# Tuning a nanobody against nitrite reductase

The starting nanobody lay across the strands of a nitrite reductase from Pseudomonadota, using its framework and all three CDR loops.

Target sequence: MEWLALGSIEEIPALGGRYVDTPQGQIAILRNENDEIFAVSNRCPHRGGPLSEGFVSGKIVFCPLHNWQIDLEKGEAMAPDHGCVKTFPVKIEDQQVWLGLVGVTP

Starting nanobody: EVQLVESGGGLVQPGRSLTLSCAASGFIDSSSLMGWYRQAPGKQRELVAAIDSSGTTYADSVKGRFTISRDNAKNSIYLQMNSLRPEDTALYYCARTILGGGRWKVVWGQGTQVTVSS

Co-folded model of the target and the binder:
Amino acid sequence: MEWLALGSIEEIPALGGRYVDTPQGQIAILRNENDEIFAVSNRCPHRGGPLSEGFVSGKIVFCPLHNWQIDLEKGEAMAPDHGCVKTFPVKIEDQQVWLGLVGVTP
Amino acid sequence: EVQLVESGGGLVQPGRSLTLSCAASGFIDSSSLMGWYRQAPGKQRELVAAIDSSGTTYADSVKGRFTISRDNAKNSIYLQMNSLRPEDTALYYCARTILGGGRWKVVWGQGTQVTVSS
């Protein structure tokens, strides 16, 4: 698996995210209140809203367009909504974020 | 605006050394993460070494043999590769992460070939 070194977790807005362009598409890197980091395709299943601009709480991101809730562990919209996003492996070493460039569709 | 140019690759015998250089053009924040990656034919690109203001990281396969360093005055990083093995044969890329507009932008060089063969 190819790992891409991105930068410090402190560079990600708390309760928000940044995005990165990759050959796998645009990927949102999201940070919650506990400094847990998640990576998903930067496109809400509803209408493609940029998830990197969404509010992040716990293991959920709120899509900025219509507030769909996306489960960041499963890569799925939460009921009553539906749809999927790819998730990507993330690891943290010495506060540095590493992105795995193999996406997983649920 | 920022461009990365790798140099120093070549053909060498096993057990020998090479030094790769990566020069950055344009403005460079000296605290930003930079690194070396490599890709062998038919294989996925892999991280070799990375450096930022807090330290260095190495892939397990190169620990003790390769050393990454930075010269901030020259906007350059280097990869000292010692005890080269045939398995180190690859196209070596320099990469750098830049912040801007809600994005982490990863900038890549064009690569420099290292071939380790007897």

Every structure and effect on binding described here was computed rather than measured. Numbering is sequential along each chain and follows no antibody scheme.

Framework residues Y37, L47 and R45 met target L4, W98 and E2, respectively. CDR1 touched target A5 through L33, and CDR2 lay beside target Q96 and W98. In CDR3, W104 nestled among target L6, G7, E11, I12, R18, I29 and V97, while the loop's backbone paired with that of target Y19.

Each variant was compared with the parent sequence, meaning the best design up to that point. All changes were in the binder.

## T97L and G100L

Together, T97L and G100L in CDR3 were predicted to impair binding severely. T97 had hydrogen-bonded to the backbone of target L6, while G100 only grazed target R18. The variant could not be placed reliably, so the loss of threonine's hydroxyl is only a possible cause.

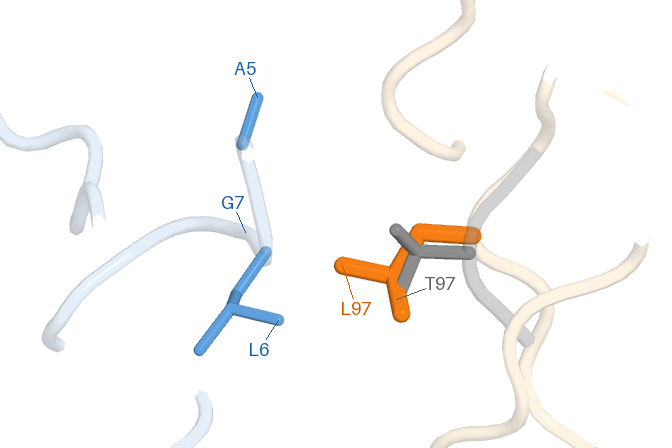
T97L overlaid on the parent's pose near target A5, L6 and G7, with the old side chain gray, the new one orange and the target blue. Here and below, any dashes link polar atoms that lie close in one sampled model; the text goes by what most predictions agree on, which may be fewer bonds.

## I28T and T57N

I28T in CDR1 and T57N in CDR2 were predicted to improve binding greatly, and both entered the parent sequence. Position 28 made no lasting contact before or after. N57 kept threonine's packing against target W98 and added hydrogen bonds to target Q96 and the E93 backbone. Binder L33 and D52 also gained packing. Asparagine's longer-reaching amide plausibly helped, although it was not tested alone.

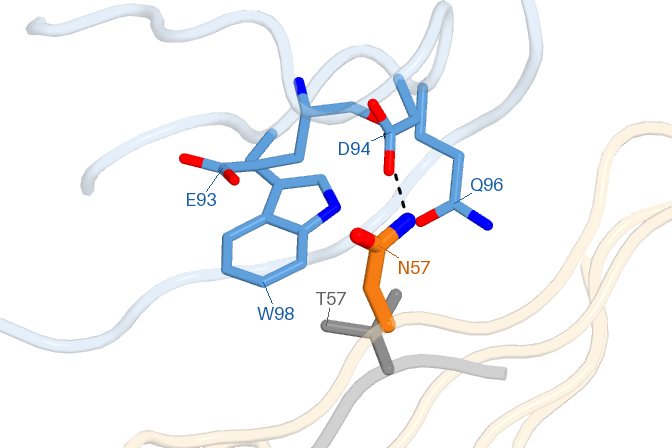
T57N beside target E93, D94, Q96 and W98.

## D52G and G102A

A large predicted impairment of binding followed D52G and G102A. Glycine gave up CDR2 packing against target Q96, and binder N57 lost its hydrogen bond to that residue. In CDR3, A102 kept the backbone bond to target Y19 and added packing, which makes D52G the likelier cause.

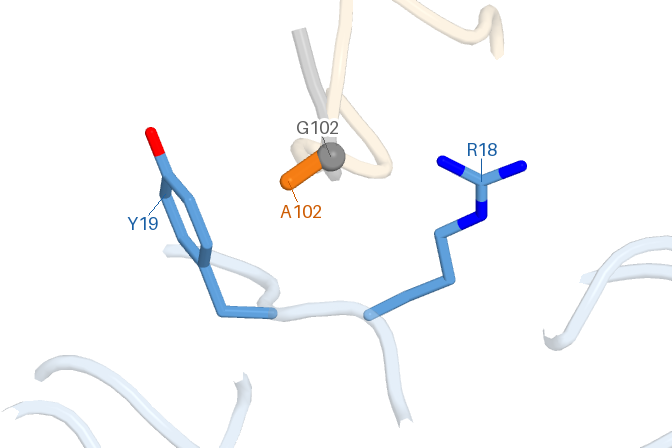
G102A beside target R18 and Y19.

## G55Y and G102R

G55Y with G102R was predicted to impair binding. In CDR2, Y55 rested on target D94, where glycine had only brushed Q96. R102 kept its backbone bond, packed against target Y19 and E53, and hydrogen-bonded to the target backbone at G17 and S52. These added contacts do not explain the decline.

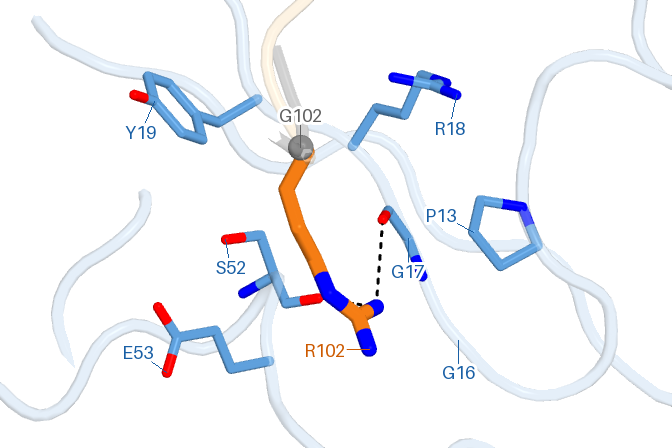
G102R among target G17, Y19, S52 and E53.

## T97Y, G100E and R103K

The CDR3 changes T97Y, G100E and R103K were predicted to impair binding sharply. In the parent sequence, T97 held target L6, G100 lay near target R18, and R103 formed a salt bridge with target D21. No dependable pose emerged, but tyrosine may be too bulky so close to the target backbone.

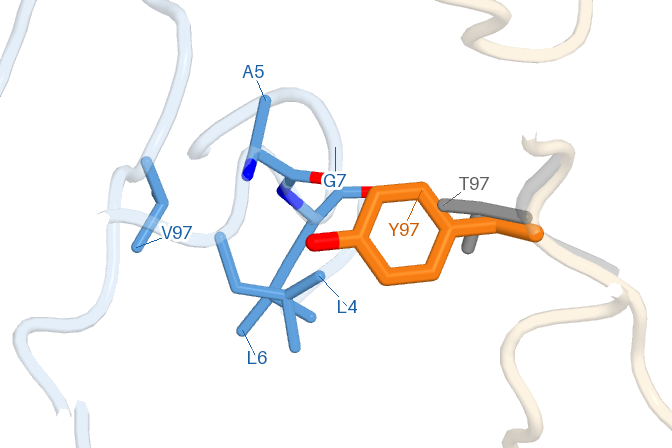
T97Y overlaid on the parent's pose near target A5, L6 and V97.

## D52H, N57D and W104Q

Predicted binding was heavily impaired by D52H, N57D and W104Q. They altered both the CDR2 contacts with target Q96 and the tryptophan lodged among target L6, I12 and I29. The new arrangement was uncertain, though a smaller, polar glutamine would probably fill that largely hydrophobic pocket poorly.

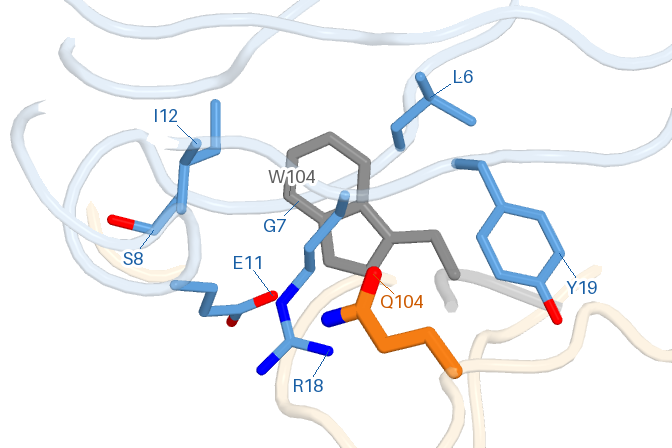
W104Q overlaid on the parent's pose near target L6, E11, I12 and R18.

## L33I and G102A

L33I and G102A left predicted binding about the same, and neither was kept. Like leucine, I33 lay against target A5, L6, G7 and Q96, while A102 again added packing on target Y19. Alanine's apparent harmlessness here strengthens the earlier suspicion of D52G.

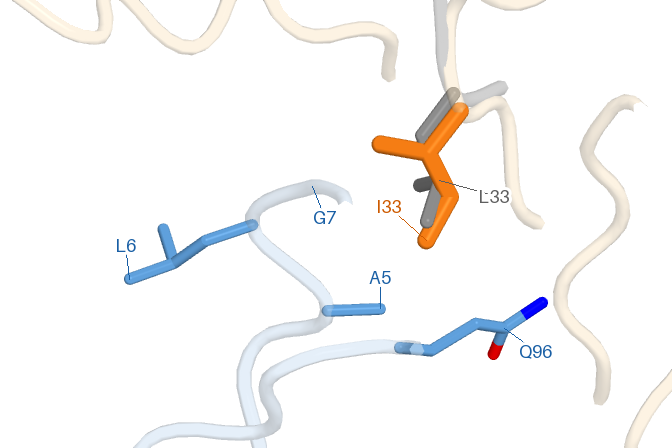
L33I against target A5, L6, G7 and Q96.

## L33Q, L99D and W104M

Combining L33Q, L99D and W104M was predicted to impair binding greatly. L33 had covered target A5 through G7, L99 had leaned on target E11 and R18, and W104 had filled its pocket. Losing so much nonpolar surface may have been responsible, but the variant's contacts could not be established.

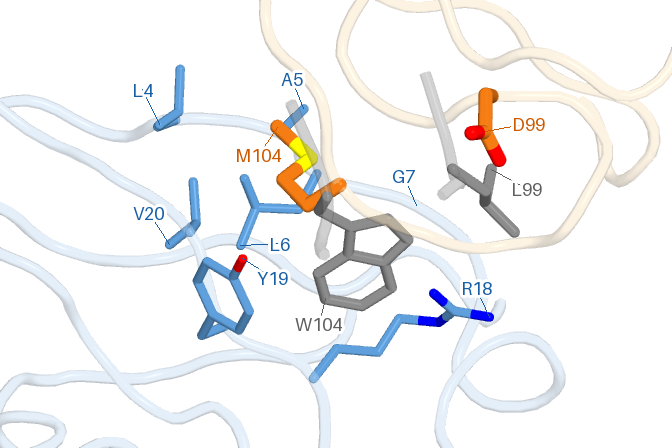
W104M and L99D overlaid on the parent's pose near target L6, R18, Y19 and V20.

## D52Y and G100R

D52Y and G100R strongly impaired predicted binding. Y52 still touched target Q96 and gained a hydrogen bond to target D94, while R100 found no steady partner. However, binder L33 lost its packing against target L6, G7 and Q96, suggesting that the large ring at 52 disturbed the neighbouring fit.

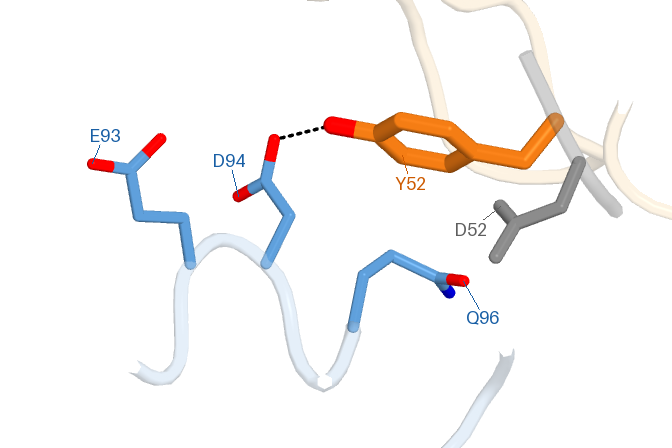
D52Y beside target E93, D94 and Q96.

## L33Y, L99Y and G102E

With L33Y, L99Y and G102E, binding was predicted to be severely impaired. Two leucines that had rested on the target became aromatic, and the glycine paired with target Y19 acquired a charge. Crowding is plausible, but there was no trustworthy pose to confirm it.

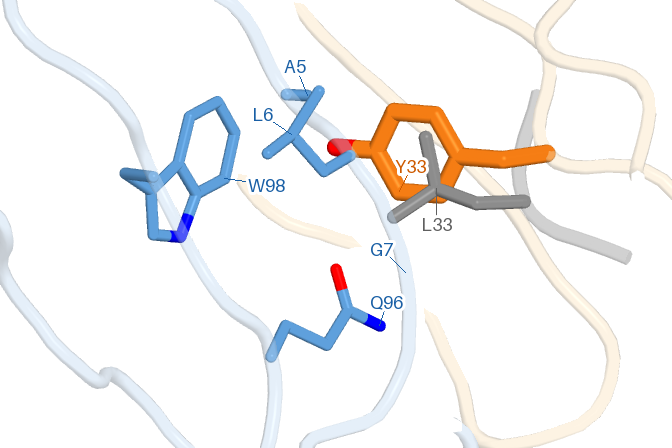
L33Y near target A5, L6, G7, Q96 and W98.

## L33A, N57S and G100R

L33A, N57S and G100R made little difference to predicted binding, so the parent sequence stood. A33 lost packing against target G7 and Q96 but formed a backbone bond with target L6. S57 still touched target W98 without asparagine's hydrogen bonds, and R100 stayed unengaged. New bonds elsewhere, including binder S32 to target E11, may have offset the losses.

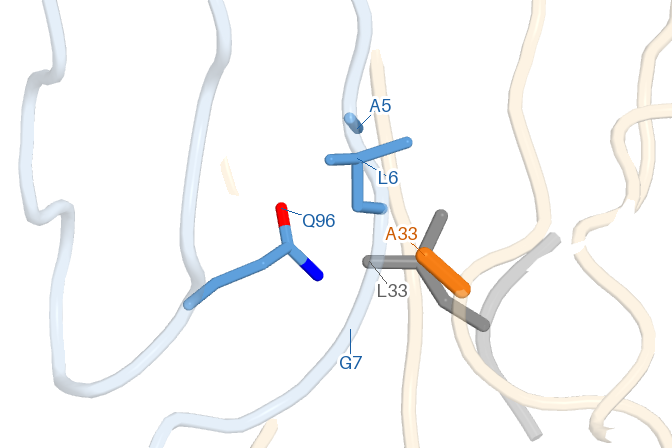
L33A beside target A5, L6, G7 and Q96.

## T56A, N57S and G100R

T56A, N57S and G100R were predicted to improve binding, and this variant became the parent sequence. Here S57 preserved asparagine's contacts with target E93, Q96 and W98. A56 only skimmed target D94, and R100 made no stable contact.

The gain may have been indirect: the binder backbone formed new hydrogen bonds from A50 and G55 to target Q96, and from G101 to target R18, although R103 lost its own bond to R18. No single change can take the credit.

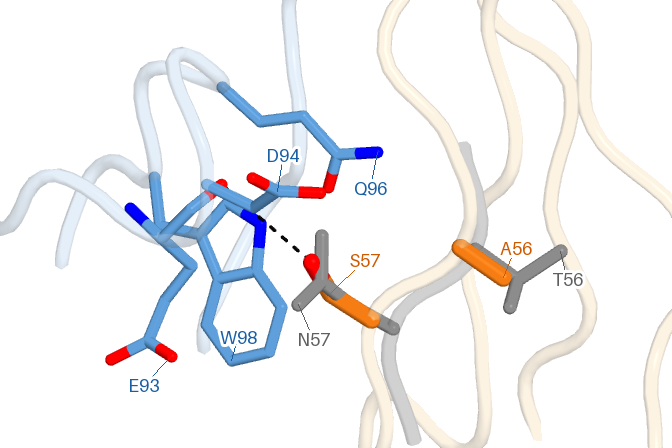
N57S and T56A near target E93, D94, Q96 and W98.

## T97I, G101T and R103F

T97I, G101T and R103F were predicted to impair binding drastically. No reliable complex was obtained, but isoleucine lacks the hydroxyl that bonded to target L6, and phenylalanine cannot form the salt bridge with target D21. Threonine at 101 might also restrict the loop near target R18.

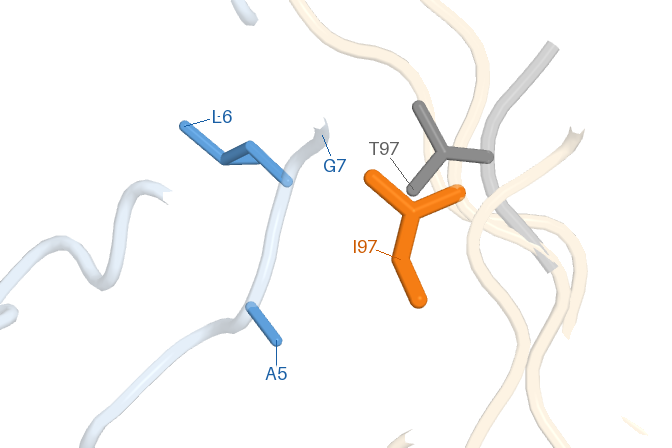
T97I overlaid on the parent's pose near target A5, L6 and G7.

## S57D, G102S and R103K

Predicted binding was essentially unchanged by S57D, G102S and R103K, which were not carried forward. D57 kept the hydrogen bond to target Q96 despite sitting near the like charges of target E93 and D94. S102 retained the backbone pairing with target Y19, and K103 retained the salt bridge to target D21.

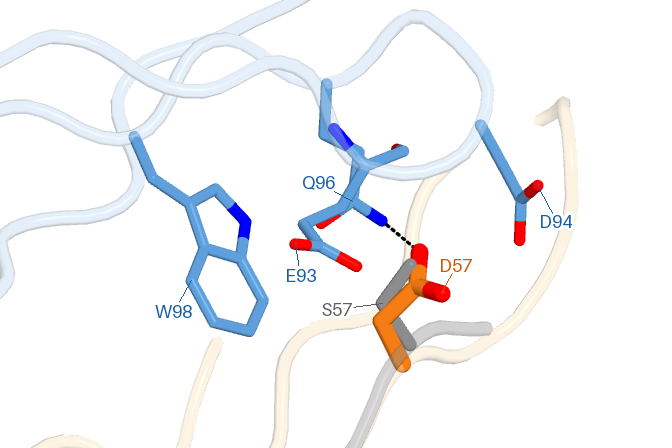
S57D beside target E93, D94, Q96 and W98.

## G55E, L99N and G102Y

G55E, L99N and G102Y impaired predicted binding. E55 brought negative charge close to target D94, and neighbouring CDR2 residues lost contacts with target E93 and Q96. N99 traded packing on target R18 for a hydrogen bond to target E11, while Y102 added packing on target Y19. Repulsion and lost contacts may have outweighed the additions.

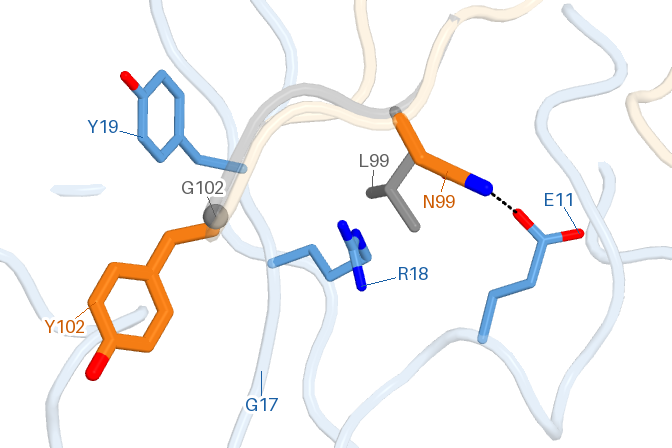
G102Y and L99N near target E11, G17, R18 and Y19.

## L33D, S54G and W104F

L33D, S54G and W104F were predicted to impair binding by a wide margin. D33 kept only the packing on target G7 and approached the like charge of target E11. F104 stayed in the pocket but lost target G7, I29 and V97, along with the hydrogen bond to E11. S54 had scarcely touched the target, so the other two changes seem likelier causes.

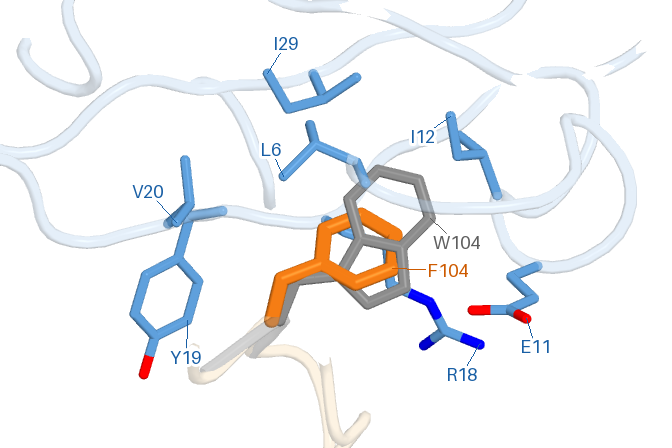
W104F among target L6, E11, I12, R18, V20 and I29.

## The final design and what the target favors

The best design carried I28T, T56A, T57S and G100R, and was predicted to bind far better than the start, with a confidently modelled interface.

Final nanobody: EVQLVESGGGLVQPGRSLTLSCAASGFTDSSSLMGWYRQAPGKQRELVAAIDSSGASYADSVKGRFTISRDNAKNSIYLQMNSLRPEDTALYYCARTILRGGRWKVVWGQGTQVTVSS

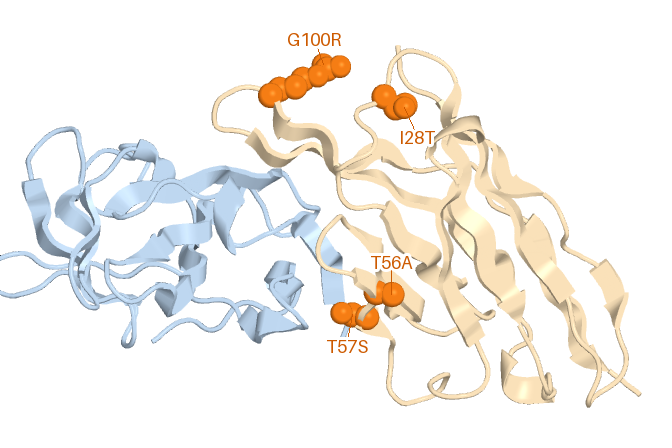
The whole final complex, with the target pale blue, the binder pale orange and side chains that differ from the start as orange spheres.

The predictions favored a CDR3 with tryptophan at 104 to fill the pocket, threonine at 97 to bond to target L6, and a positive side chain at 103 facing target D21. Every variant that replaced binder T97, L99 or W104 fared worse, although always alongside other changes. The framework contacts with target E2, L4 and W98 persisted but were never varied.

In CDR2, the predictions favored aspartate at 52, glycine at 55 and a small hydrogen-bonding residue such as serine or asparagine at 57, all gathered around target Q96. Binder position 33 accepted aliphatic side chains, and 102 accepted small ones. The variants argue against polar or aromatic residues at 33 and against bulk at 52, 55 or 102, even where it added contacts.